# Reshaping a nanobody against Immunity protein 22

The starting design is a 123-residue nanobody that rests all three of its binding loops, the CDRs, against Immunity protein 22 from Bacillales. Every structure and binding effect described here is a computed best guess, not a measurement.

Target sequence: MLVEENNMVSIWIGRAEDKEKIDSLMEYAYDEDGDATPPKFVQASEIDDIYIDEDFVEVSFQESTDSLTSLLEGHSYSHYFLPELFKHFDDQLEENFNVTLLIYHFEFNGAVSEVAFDGVQMFYVGALPFEKI

Starting nanobody: QVQLVESGGGLAKPGGSLRLSCVATGTLGTILTMGWYRQAPGKDRELVAEIKLFGPANYADSVKGRFTISRDDAKNAVYLQMSDLKSEDTAVYYCNIKSLKPTSDDIEVDDYWGQGTRVTVSS

The predicted pose of the binder on its target:
């Protein structure tokens, strides 16, 4: 199933104690009958997973930082979306983060702003354009 | 329907203190910025203080060191602790909240305002 065709990236930032918790964040699980269970993040955020292409998902686990630039600059297209994000956030935060999740070609509806499960905490910070022609 | 309910205004002496509170009710998306503005008679509305999600807080020069803004996201509340009040602080104070819209083609925000709470500082 393809993510919706648009030039938006939906962005979450967050915290986890170790990388292993992040490796399973967007992982499908299969039961004994072969039925797929949506990733835990998708369930917690109430996202319809039929539109999410794994090729459009970027996840990072990195050293804890209070800089939004440091947190996000390693992702594809960050020079396009960071200026838009800075309309509402300063680069220097008063909290630390070490996890990012980006879903390209997907515009999240913002219905769930924070999720927490299995030692992972994620905050939705917006859907932003990422590729201009 | 989102409503902002302000409280804590009133009459104070110069050098005194007041604490303003604002609580948002209703369904909100992610709250990006919470703030306090003020408007004295005959003047334009001006920013007093604002605090962004995950910080930092920003203050007007006229209140730096005297006022402190804080937010409580569990209660959808923002507070303004006012100390060392001066007659120039006399104004109607307005709560402002900017939150993400539920759906959008890019980052769009909803901008909510309270009805105002009066602060009077007189000798």
């Amino acid at each position: 199933m393809l993510v919706e065709e648009n030039n938006m990236v939906s962005i979450w930032i967050g915290r986890a104690e170790d990388k292993e918790k992040i490796d399973s964040l967007m992982e499908y699980a299969y039961d004994e009958d072969g039925d797929a269970t949506p990733p835990k993040f998708v369930q917690a955020s109430e996202i319809d997973d039929i539109y999410i292409d794994e090729d459009f998902v970027e996840v990072s686990f990195q050293e804890s930082t209070d800089s939004l630039t440091s947190l996000l600059e390693g992702h594809s297209y960050s020079h396009y979306f960071l200026p838009e994000l800075f309309k509402h956030f300063d680069d220097q935060l008063e909290e630390n983060f070490n996890v990012t999740l980006l879903i390209y070609h997907f515009e999240f509806n913002g219905a769930v702003s924070e999720v927490a499960f299995d030692g992972v905490q994620m905050f939705y910070v917006g859907a932003l354009p990422f590729e201009k022609i | 329907q989102v409503q902002l309910v302000e409280s804590g205004g009133g009459l104070a002496k110069p050098g005194g203190s007041l604490r303003l509170s604002c609580v948002a009710t209703g369904t909100l998306g992610t709250i990006l910025t919470m703030g306090w503005y003020r408007q004295a008679p005959g003047k334009d509305r001006e920013l007093v203080a604002e605090i962004k999600l995950f910080g930092p807080a920003n203050y007007a020069d006229s209140v730096k060191g005297r006022f402190t803004i804080s937010r409580d996201d569990a209660k959808n509340a923002v507070y303004l602790q006012m100390s060392d009040l001066k007659s120039e602080d006399t104004a109607v104070y307005y709560c402002n909240i900017k939150s993400l819209k539920p759906t959008s083609d890019d980052i769009e925000v909803d901008d909510y305002w309270g009805q105002g709470t009066r602060v009077t500082v007189s000798s």

Residues are numbered sequentially along each chain, not by an antibody scheme. In the binder's CDR2, Phe54 sits among the target's hydrophobic Ile13, Phe89, Leu93, Phe97 and Phe123, while Lys52 forms a salt bridge with target Asp90. Leu32 in CDR1 leans on target His88 and Phe89. From CDR3, Leu100 meets target Tyr124, and Ile107 meets target His88 and Leu128. This design is the first baseline, and a variant replaces the baseline only by outperforming it.

## 1. Leu32Asn/Ser104Glu

Binder Leu32 covers target His88 and Phe89, and the backbone of binder Ser104 hydrogen-bonds to target Glu107. Following Leu32Asn/Ser104Glu, the nanobody is predicted to bind far more weakly. No reliable pose emerges. A glutamate might be repelled by Glu107, but the two substitutions cannot be judged separately.

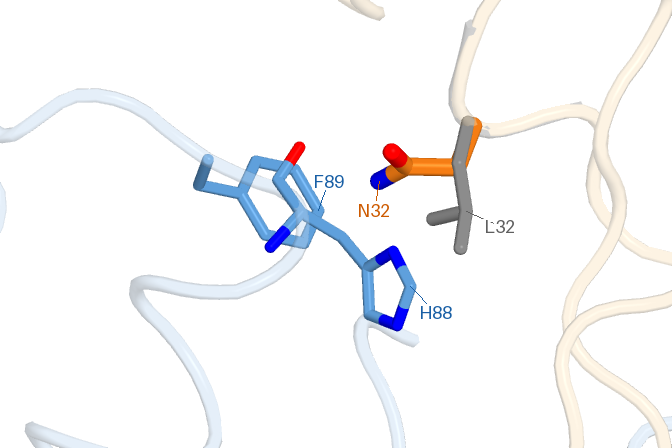
Leu32Asn laid onto the baseline pose, with the old side chain gray, the new one orange, and target His88 and Phe89 blue. Dashes in these pictures mark polar contacts in a single prediction; the discussion ignores those that don't recur across predictions.

## 2. Gly55Ala/Asp106Glu

Binder Gly55 grazes target Gln92, Leu93 and Glu94, while binder Asp106 brushes target Met8, Glu107, Ala127 and Pro129. For the binder carrying Gly55Ala/Asp106Glu, modelled association is strongly disfavored relative to the baseline. Its placement becomes uncertain, and such light contacts do not explain so large a loss.

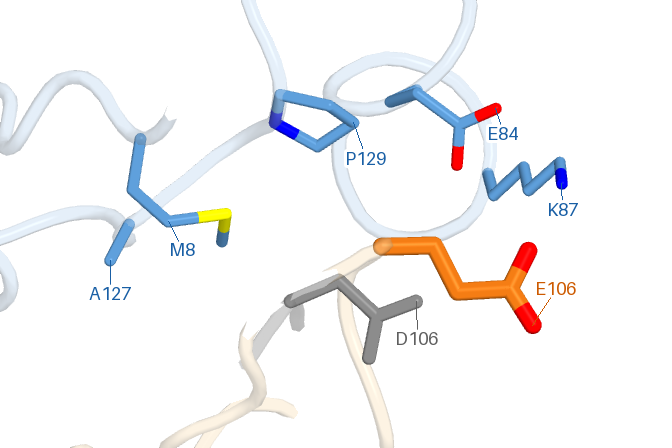
Asp106Glu near target Met8, Glu84, Lys87, Ala127 and Pro129.

## 3. Gly29Asp/Gly55Ala

Two binder glycines gain side chains: Gly29, which skims target Gly110, and Gly55, beside target Glu94. The computed result is much weaker binding, with no dependable structure. Glycine permits backbone shapes that other residues resist, but nothing shows whether that matters at either position.

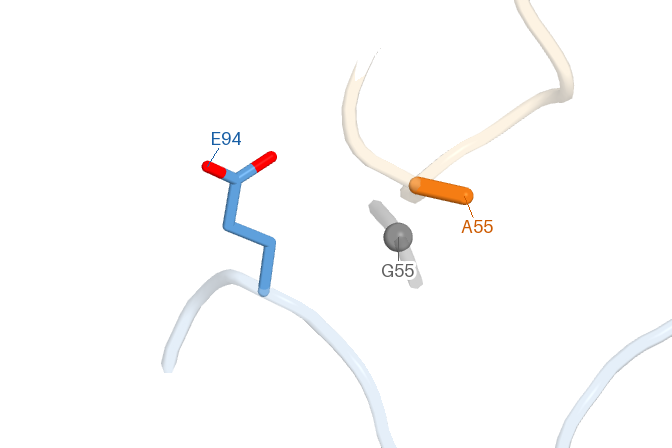
Gly55Ala beside target Glu94.

## 4. Gly55His/Leu100Phe

Rings replace binder Gly55, at the edge of target residues 92 to 94, and binder Leu100, which lies against target Tyr124. This variant's affinity is estimated to be far lower than the baseline's. It finds no convincing position on the target, perhaps because one or both rings need more room than is available.

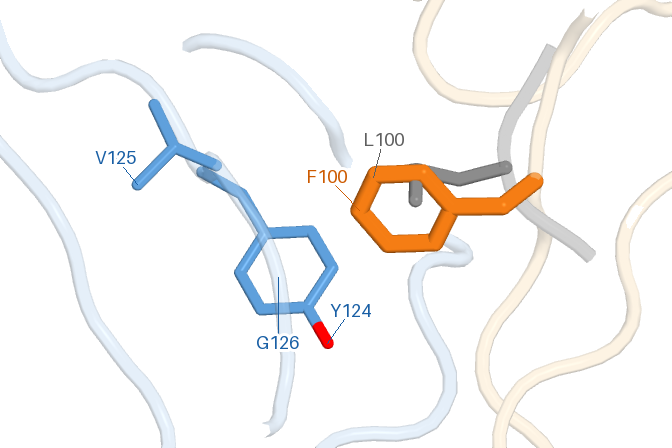
Leu100Phe superimposed on the baseline pose, by target Tyr124, Val125 and Gly126.

## 5. Leu53Ile/Phe54Trp

Binder Leu53 touches target Phe89. Its neighbor Phe54 occupies the target's hydrophobic cluster and shares a backbone hydrogen bond with target Glu94. Following Leu53Ile/Phe54Trp, the nanobody is expected to bind far more weakly, and its pose is unresolved. Both replacements are hydrophobic, so shape is the likelier problem: tryptophan may be too large for the site.

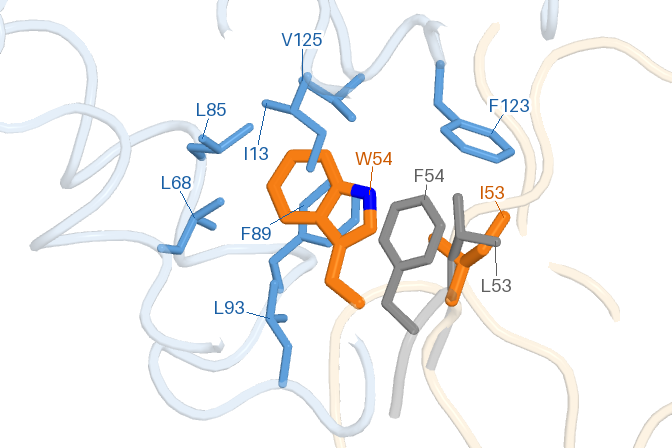
Leu53Ile/Phe54Trp laid onto the baseline pose, among target residues including Ile13, Phe89, Leu93 and Phe123.

## 6. Phe54Val/Val109Arg

Here binder Phe54 gives up the ring that reaches target Ile13, Phe97 and Phe123, and binder Val109, just within reach of target His88, becomes charged. For this binder, predicted association is heavily disfavored relative to the baseline. No clear complex forms in the model. Valine probably leaves the hydrophobic site underfilled, though the arginine could also contribute.

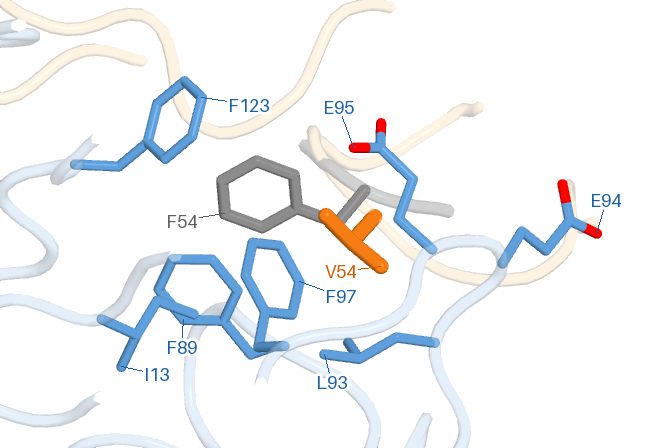
Phe54Val overlaid on the baseline pose, with target residues including Ile13, Phe89, Phe97 and Phe123.

## 7. Thr30Met/Ser104Asp

Binder Thr30 makes glancing contact with target Ser113 and Tyr124, and binder Ser104 bonds through its backbone to target Glu107. Computation gives much weaker binding for this pair, without a trustworthy pose. Both variants with an acid at position 104 have now fared badly, which fits repulsion from Glu107, although each carries another change.

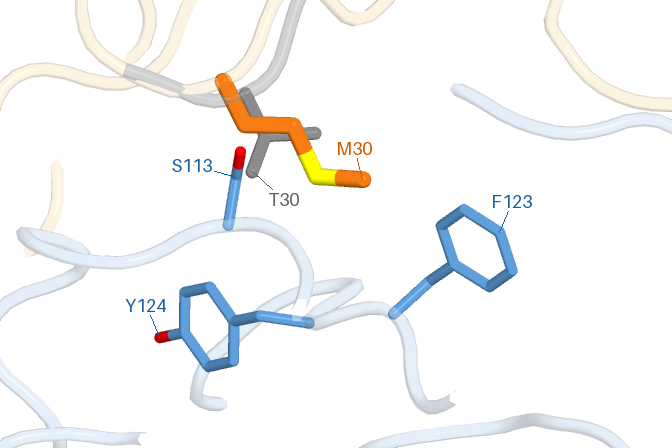
Thr30Met placed on the baseline pose, near target Ser113, Phe123 and Tyr124.

## 8. Thr30Asn/Leu32Asn

Two CDR1 residues become asparagine: Thr30, loosely beside target Ser113 and Tyr124, and Leu32, resting on target His88 and Phe89. The variant's affinity is estimated to be far higher than the baseline's, and both substitutions are carried forward.

The nanobody shifts on the target. Asn30 lies against target Tyr124 and hydrogen-bonds to the backbone of Val125, while Asn32 bonds to the backbone of target His88. Binder Phe54 trades target Leu93 for Val125, binder Leu100 gains target His88 and Phe89, and binder Lys52 loses its close packing against target Asp90.

Short amides suit exposed backbone groups, and these bonds plausibly anchor the new pose. Leu32Asn also appears in the unsuccessful first variant, so its presence alone does not ensure a gain.

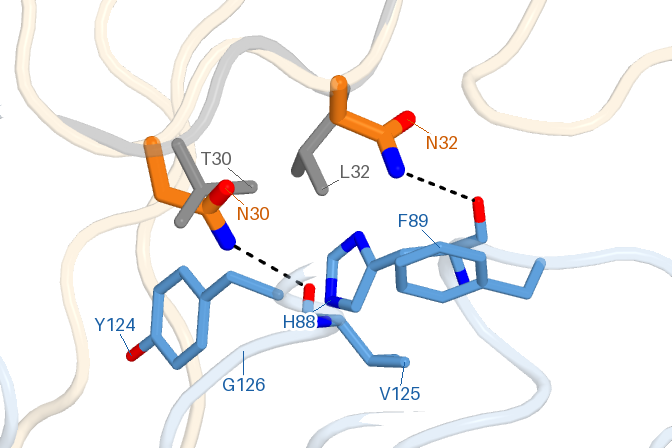
Thr30Asn/Leu32Asn with the old binder laid onto the new pose, by target His88, Phe89, Tyr124, Val125 and Gly126.

## 9. Ala57Trp/Ile107Leu

In the new baseline, binder Ala57 has no lasting target contact. Binder Ile107 nestles against target Glu84, His88 and Leu128, with its backbone bonded to Glu84. Following Ala57Trp/Ile107Leu, predicted binding is far weaker, and the pose is undefined. Isoleucine's particular branching may matter, or the large tryptophan may disturb CDR2.

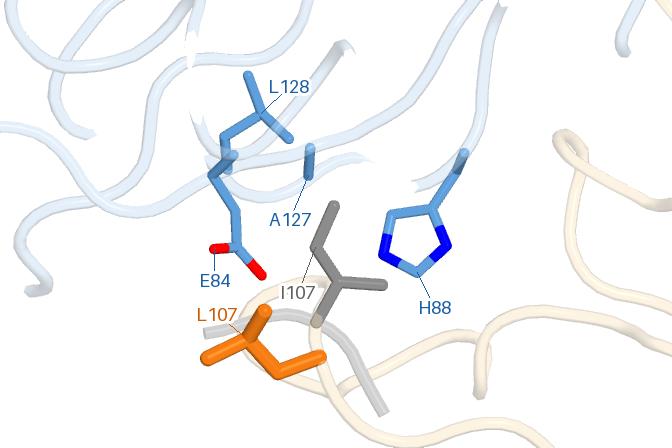
Ile107Leu set on the baseline pose, against target Glu84, His88, Ala127 and Leu128.

## 10. Leu53Arg/Gly55Ala

Binder Leu53 rests on target Phe89, and binder Gly55 only skirts target Gln92 and Glu94. For the binder carrying Leu53Arg/Gly55Ala, modelled association is favored over the baseline, so this becomes the new baseline.

Arg53 reaches the backbone of target Tyr124 with a hydrogen bond, and Ala55 lightly meets target Asp90 and Glu94. Binder Asn32 now also contacts target Phe89, and binder Asp106 settles against target Glu84. The gain could come from the new bond or from this wider adjustment. Gly55Ala, present in two earlier losses, is evidently acceptable in this setting.

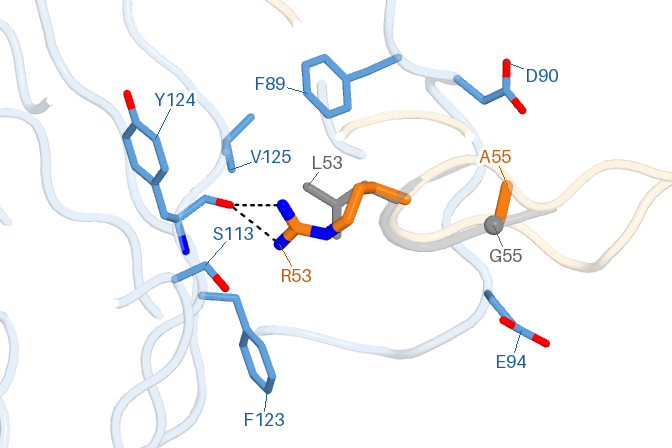
Leu53Arg/Gly55Ala with target residues including Phe89, Asp90, Glu94 and Tyr124.

## 11. Ala55Ile/Asp106Trp

Larger hydrophobic residues replace binder Ala55, near target Asp90 and Glu94, and binder Asp106, which touches target Glu84 despite their like charges. Computed binding is much weaker. The pose moves, with Ile55 pressing on target Asp90 and Trp106 merely brushing target Pro129. The added bulk may push the nanobody out of a better fit.

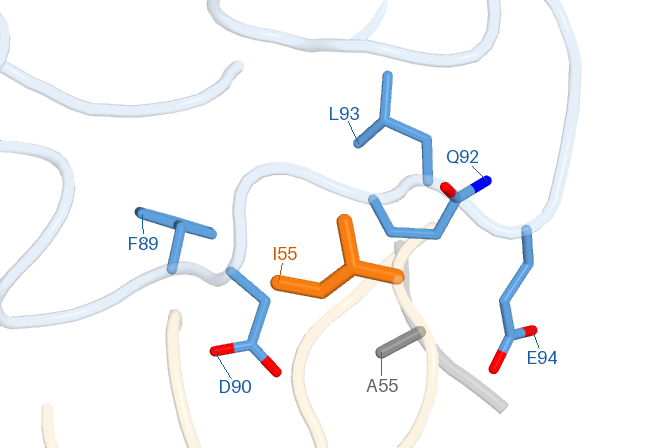
Ala55Ile beside target Phe89, Asp90, Gln92, Leu93 and Glu94.

## 12. Asn58Lys/Asp106Glu

Binder Asn58 makes no consistent contact, while binder Asp106 sits against target Glu84. The variant's affinity is estimated to be close to that of the baseline, which stays in place. Lys58 does not engage the target either, and Glu106 keeps a negative charge near Glu84, so the interface chemistry appears little changed.

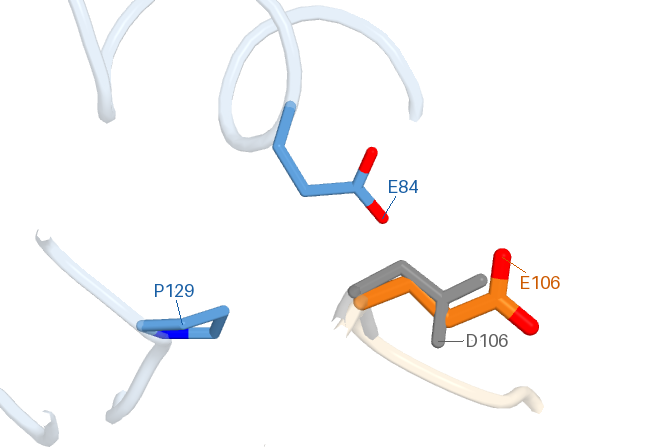
Asp106Glu with target Glu84 and Pro129.

## 13. Phe54Lys/Asp106Val

Binder Phe54 is surrounded by target Ile13, Phe89, Phe97, Phe123 and Val125, and binder Asp106 adjoins target Glu84. Following Phe54Lys/Asp106Val, the nanobody is predicted to bind far more weakly and cannot be placed reliably. Burying a charge among nonpolar residues is costly, and probably outweighs any relief from removing the acid near Glu84.

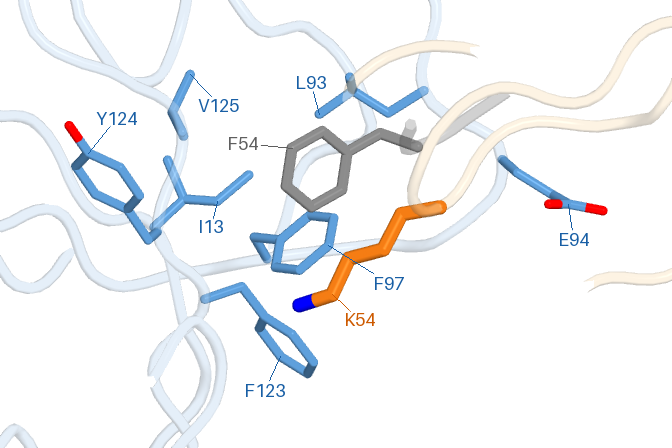
Phe54Lys laid onto the baseline pose, amid target residues including Ile13, Phe97, Phe123 and Val125.

## 14. Asn32Ser/Phe54Tyr

Binder Asn32, which bonds to the backbone of target His88 and touches Phe89, gets shorter. Binder Phe54, in the hydrophobic cluster, gains a hydroxyl. For this binder, computed association is disfavored relative to the baseline.

Ser32 keeps the Phe89 contact but loses the hydrogen bond. Tyr54 retains the backbone bond to target Glu94, lies against Phe123, Tyr124 and Val125, and bonds to Tyr124's backbone, but leaves Ile13, Phe89 and Phe97. Binder Arg53, Pro102 and Ser104 lose their links to target Tyr124, Met8 and Asn7, respectively, and new packing around target Phe89 and Asp90 apparently does not compensate. The hydroxyl may draw the ring away from its nonpolar partners, though the serine could share the blame.

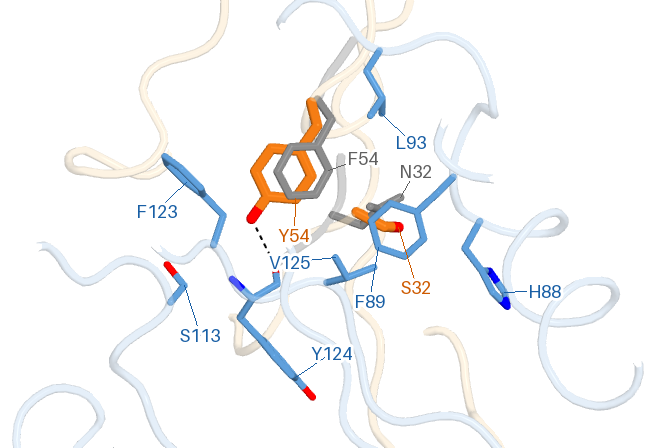
Asn32Ser/Phe54Tyr with target residues including His88, Phe89, Phe123, Tyr124 and Val125.

## 15. Asn32Trp/Pro102Met

Binder Asn32 engages target His88 and Phe89, while binder Pro102 fits against target Met8, Glu107 and Ala127. The calculation returns much weaker binding and no settled pose. Tryptophan is unlikely to reproduce the small amide's hydrogen bond, and losing proline may loosen CDR3.

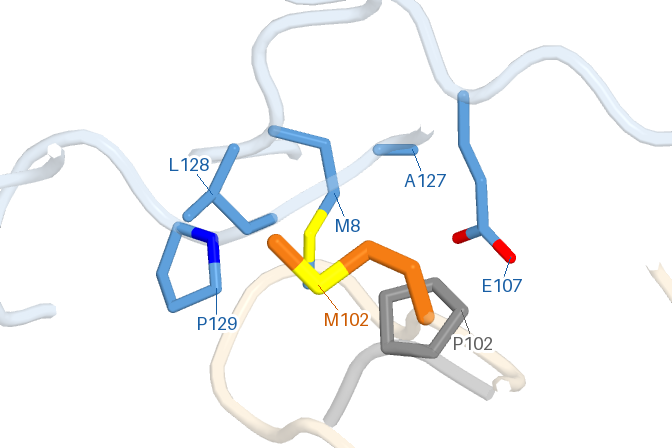
Pro102Met superimposed on the baseline pose, by target Met8, Glu107, Ala127, Leu128 and Pro129.

## 16. Arg53Asn/Asp106Asn

Neutral amides replace binder Arg53, bonded to the backbone of target Tyr124, and binder Asp106, next to target Glu84. Estimated affinity is about the same as the baseline's, and neither substitution is kept. Asn53 only grazes target Phe89, while Asn106 contacts Glu84 without the charge conflict. Either a lost bond and a relieved repulsion cancel, or neither matters much.

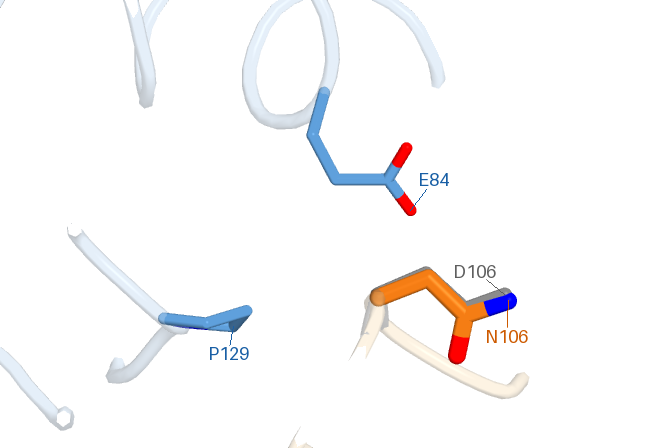
Asp106Asn near target Glu84 and Pro129.

## 17. Arg53Tyr/Pro102Phe

Aromatic rings replace binder Arg53, which reaches target Tyr124, and binder Pro102, seated on target Met8, Glu107 and Ala127. Following these substitutions, the nanobody is expected to bind far more weakly, with no credible arrangement on the target. This second loss involving Pro102 suggests that its compact, rigid ring is useful, although neither variant isolates it.

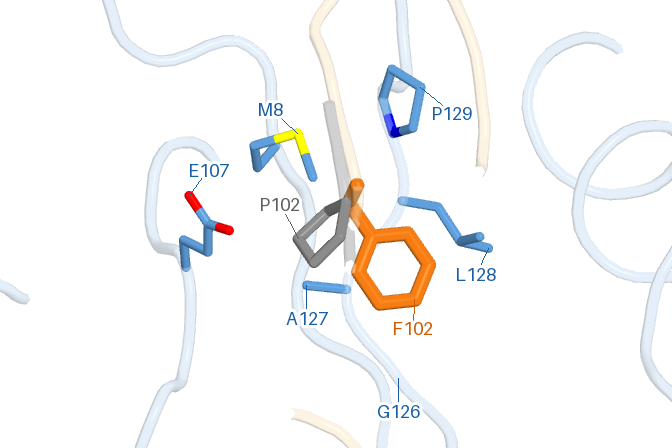
Pro102Phe among target residues including Met8, Glu107, Ala127 and Pro129.

## 18. Ala55Lys/Ile107His

Binder Ala55 sits lightly by target Asp90 and Glu94. Binder Ile107 contacts target Glu84, His88 and Leu128, and its backbone hydrogen-bonds to Glu84 and His88. For the binder carrying Ala55Lys/Ile107His, predicted association is strongly disfavored relative to the baseline, and the pose is indeterminate. Lysine may be too bulky despite the nearby acids, and a flat, polar histidine may fit poorly in isoleucine's place.

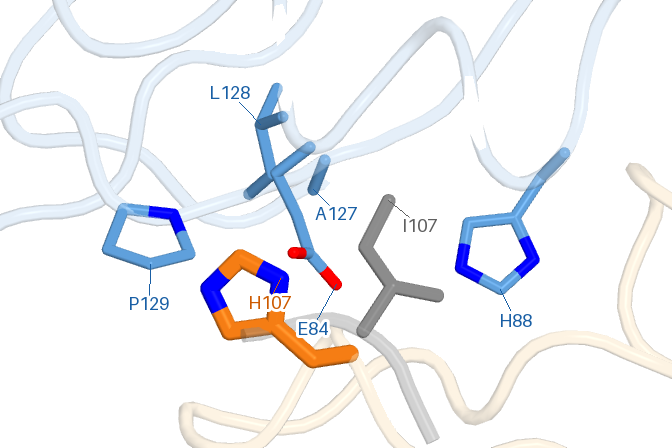
Ile107His overlaid on the baseline pose, with target Glu84, His88, Ala127, Leu128 and Pro129.

## The final design and what the target wants

The best design is variant 10, which carries Thr30Asn/Leu32Asn/Leu53Arg/Gly55Ala relative to the start. It is predicted to bind far better than the starting nanobody, and its interface is modelled with confidence.

Final nanobody: QVQLVESGGGLAKPGGSLRLSCVATGTLGNINTMGWYRQAPGKDRELVAEIKRFAPANYADSVKGRFTISRDDAKNAVYLQMSDLKSEDTAVYYCNIKSLKPTSDDIEVDDYWGQGTRVTVSS

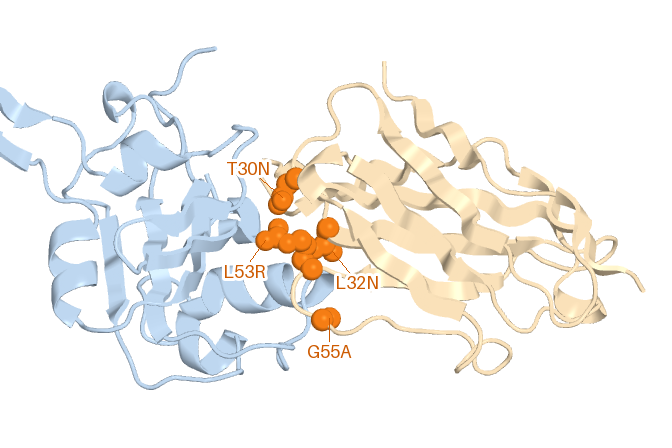
The whole final complex, with the target pale blue, the binder pale orange and the side chains that differ from the start as orange spheres.

The predictions favor a hydrophobic center surrounded by hydrogen bonds to the target's backbone. At that center, binder position 54 does best as phenylalanine, fitted among target Ile13, Phe89, Phe97, Phe123 and Val125. Asparagines at binder positions 30 and 32, as a pair, supply bonds to the backbone of target Val125 and His88. Binder Arg53 adds a bond to target Tyr124, though asparagine does about as well there when accompanied by Asp106Asn.

The favored design also keeps the salt bridge from binder Lys52 to target Asp90, along with nonpolar CDR3 side chains: Leu100 on target His88 and Phe89, Pro102 by target Met8 and Ala127, and Ile107 by target His88 and Leu128. In this design, binder position 106 appears to accept aspartate, glutamate or asparagine.

The predictions argue against replacing the binder's Phe54, Pro102 or Ile107, going larger than alanine at position 55, or placing an acid at position 104. Because every variant changes two residues, these cautions are inferences from recurring patterns, not isolated effects.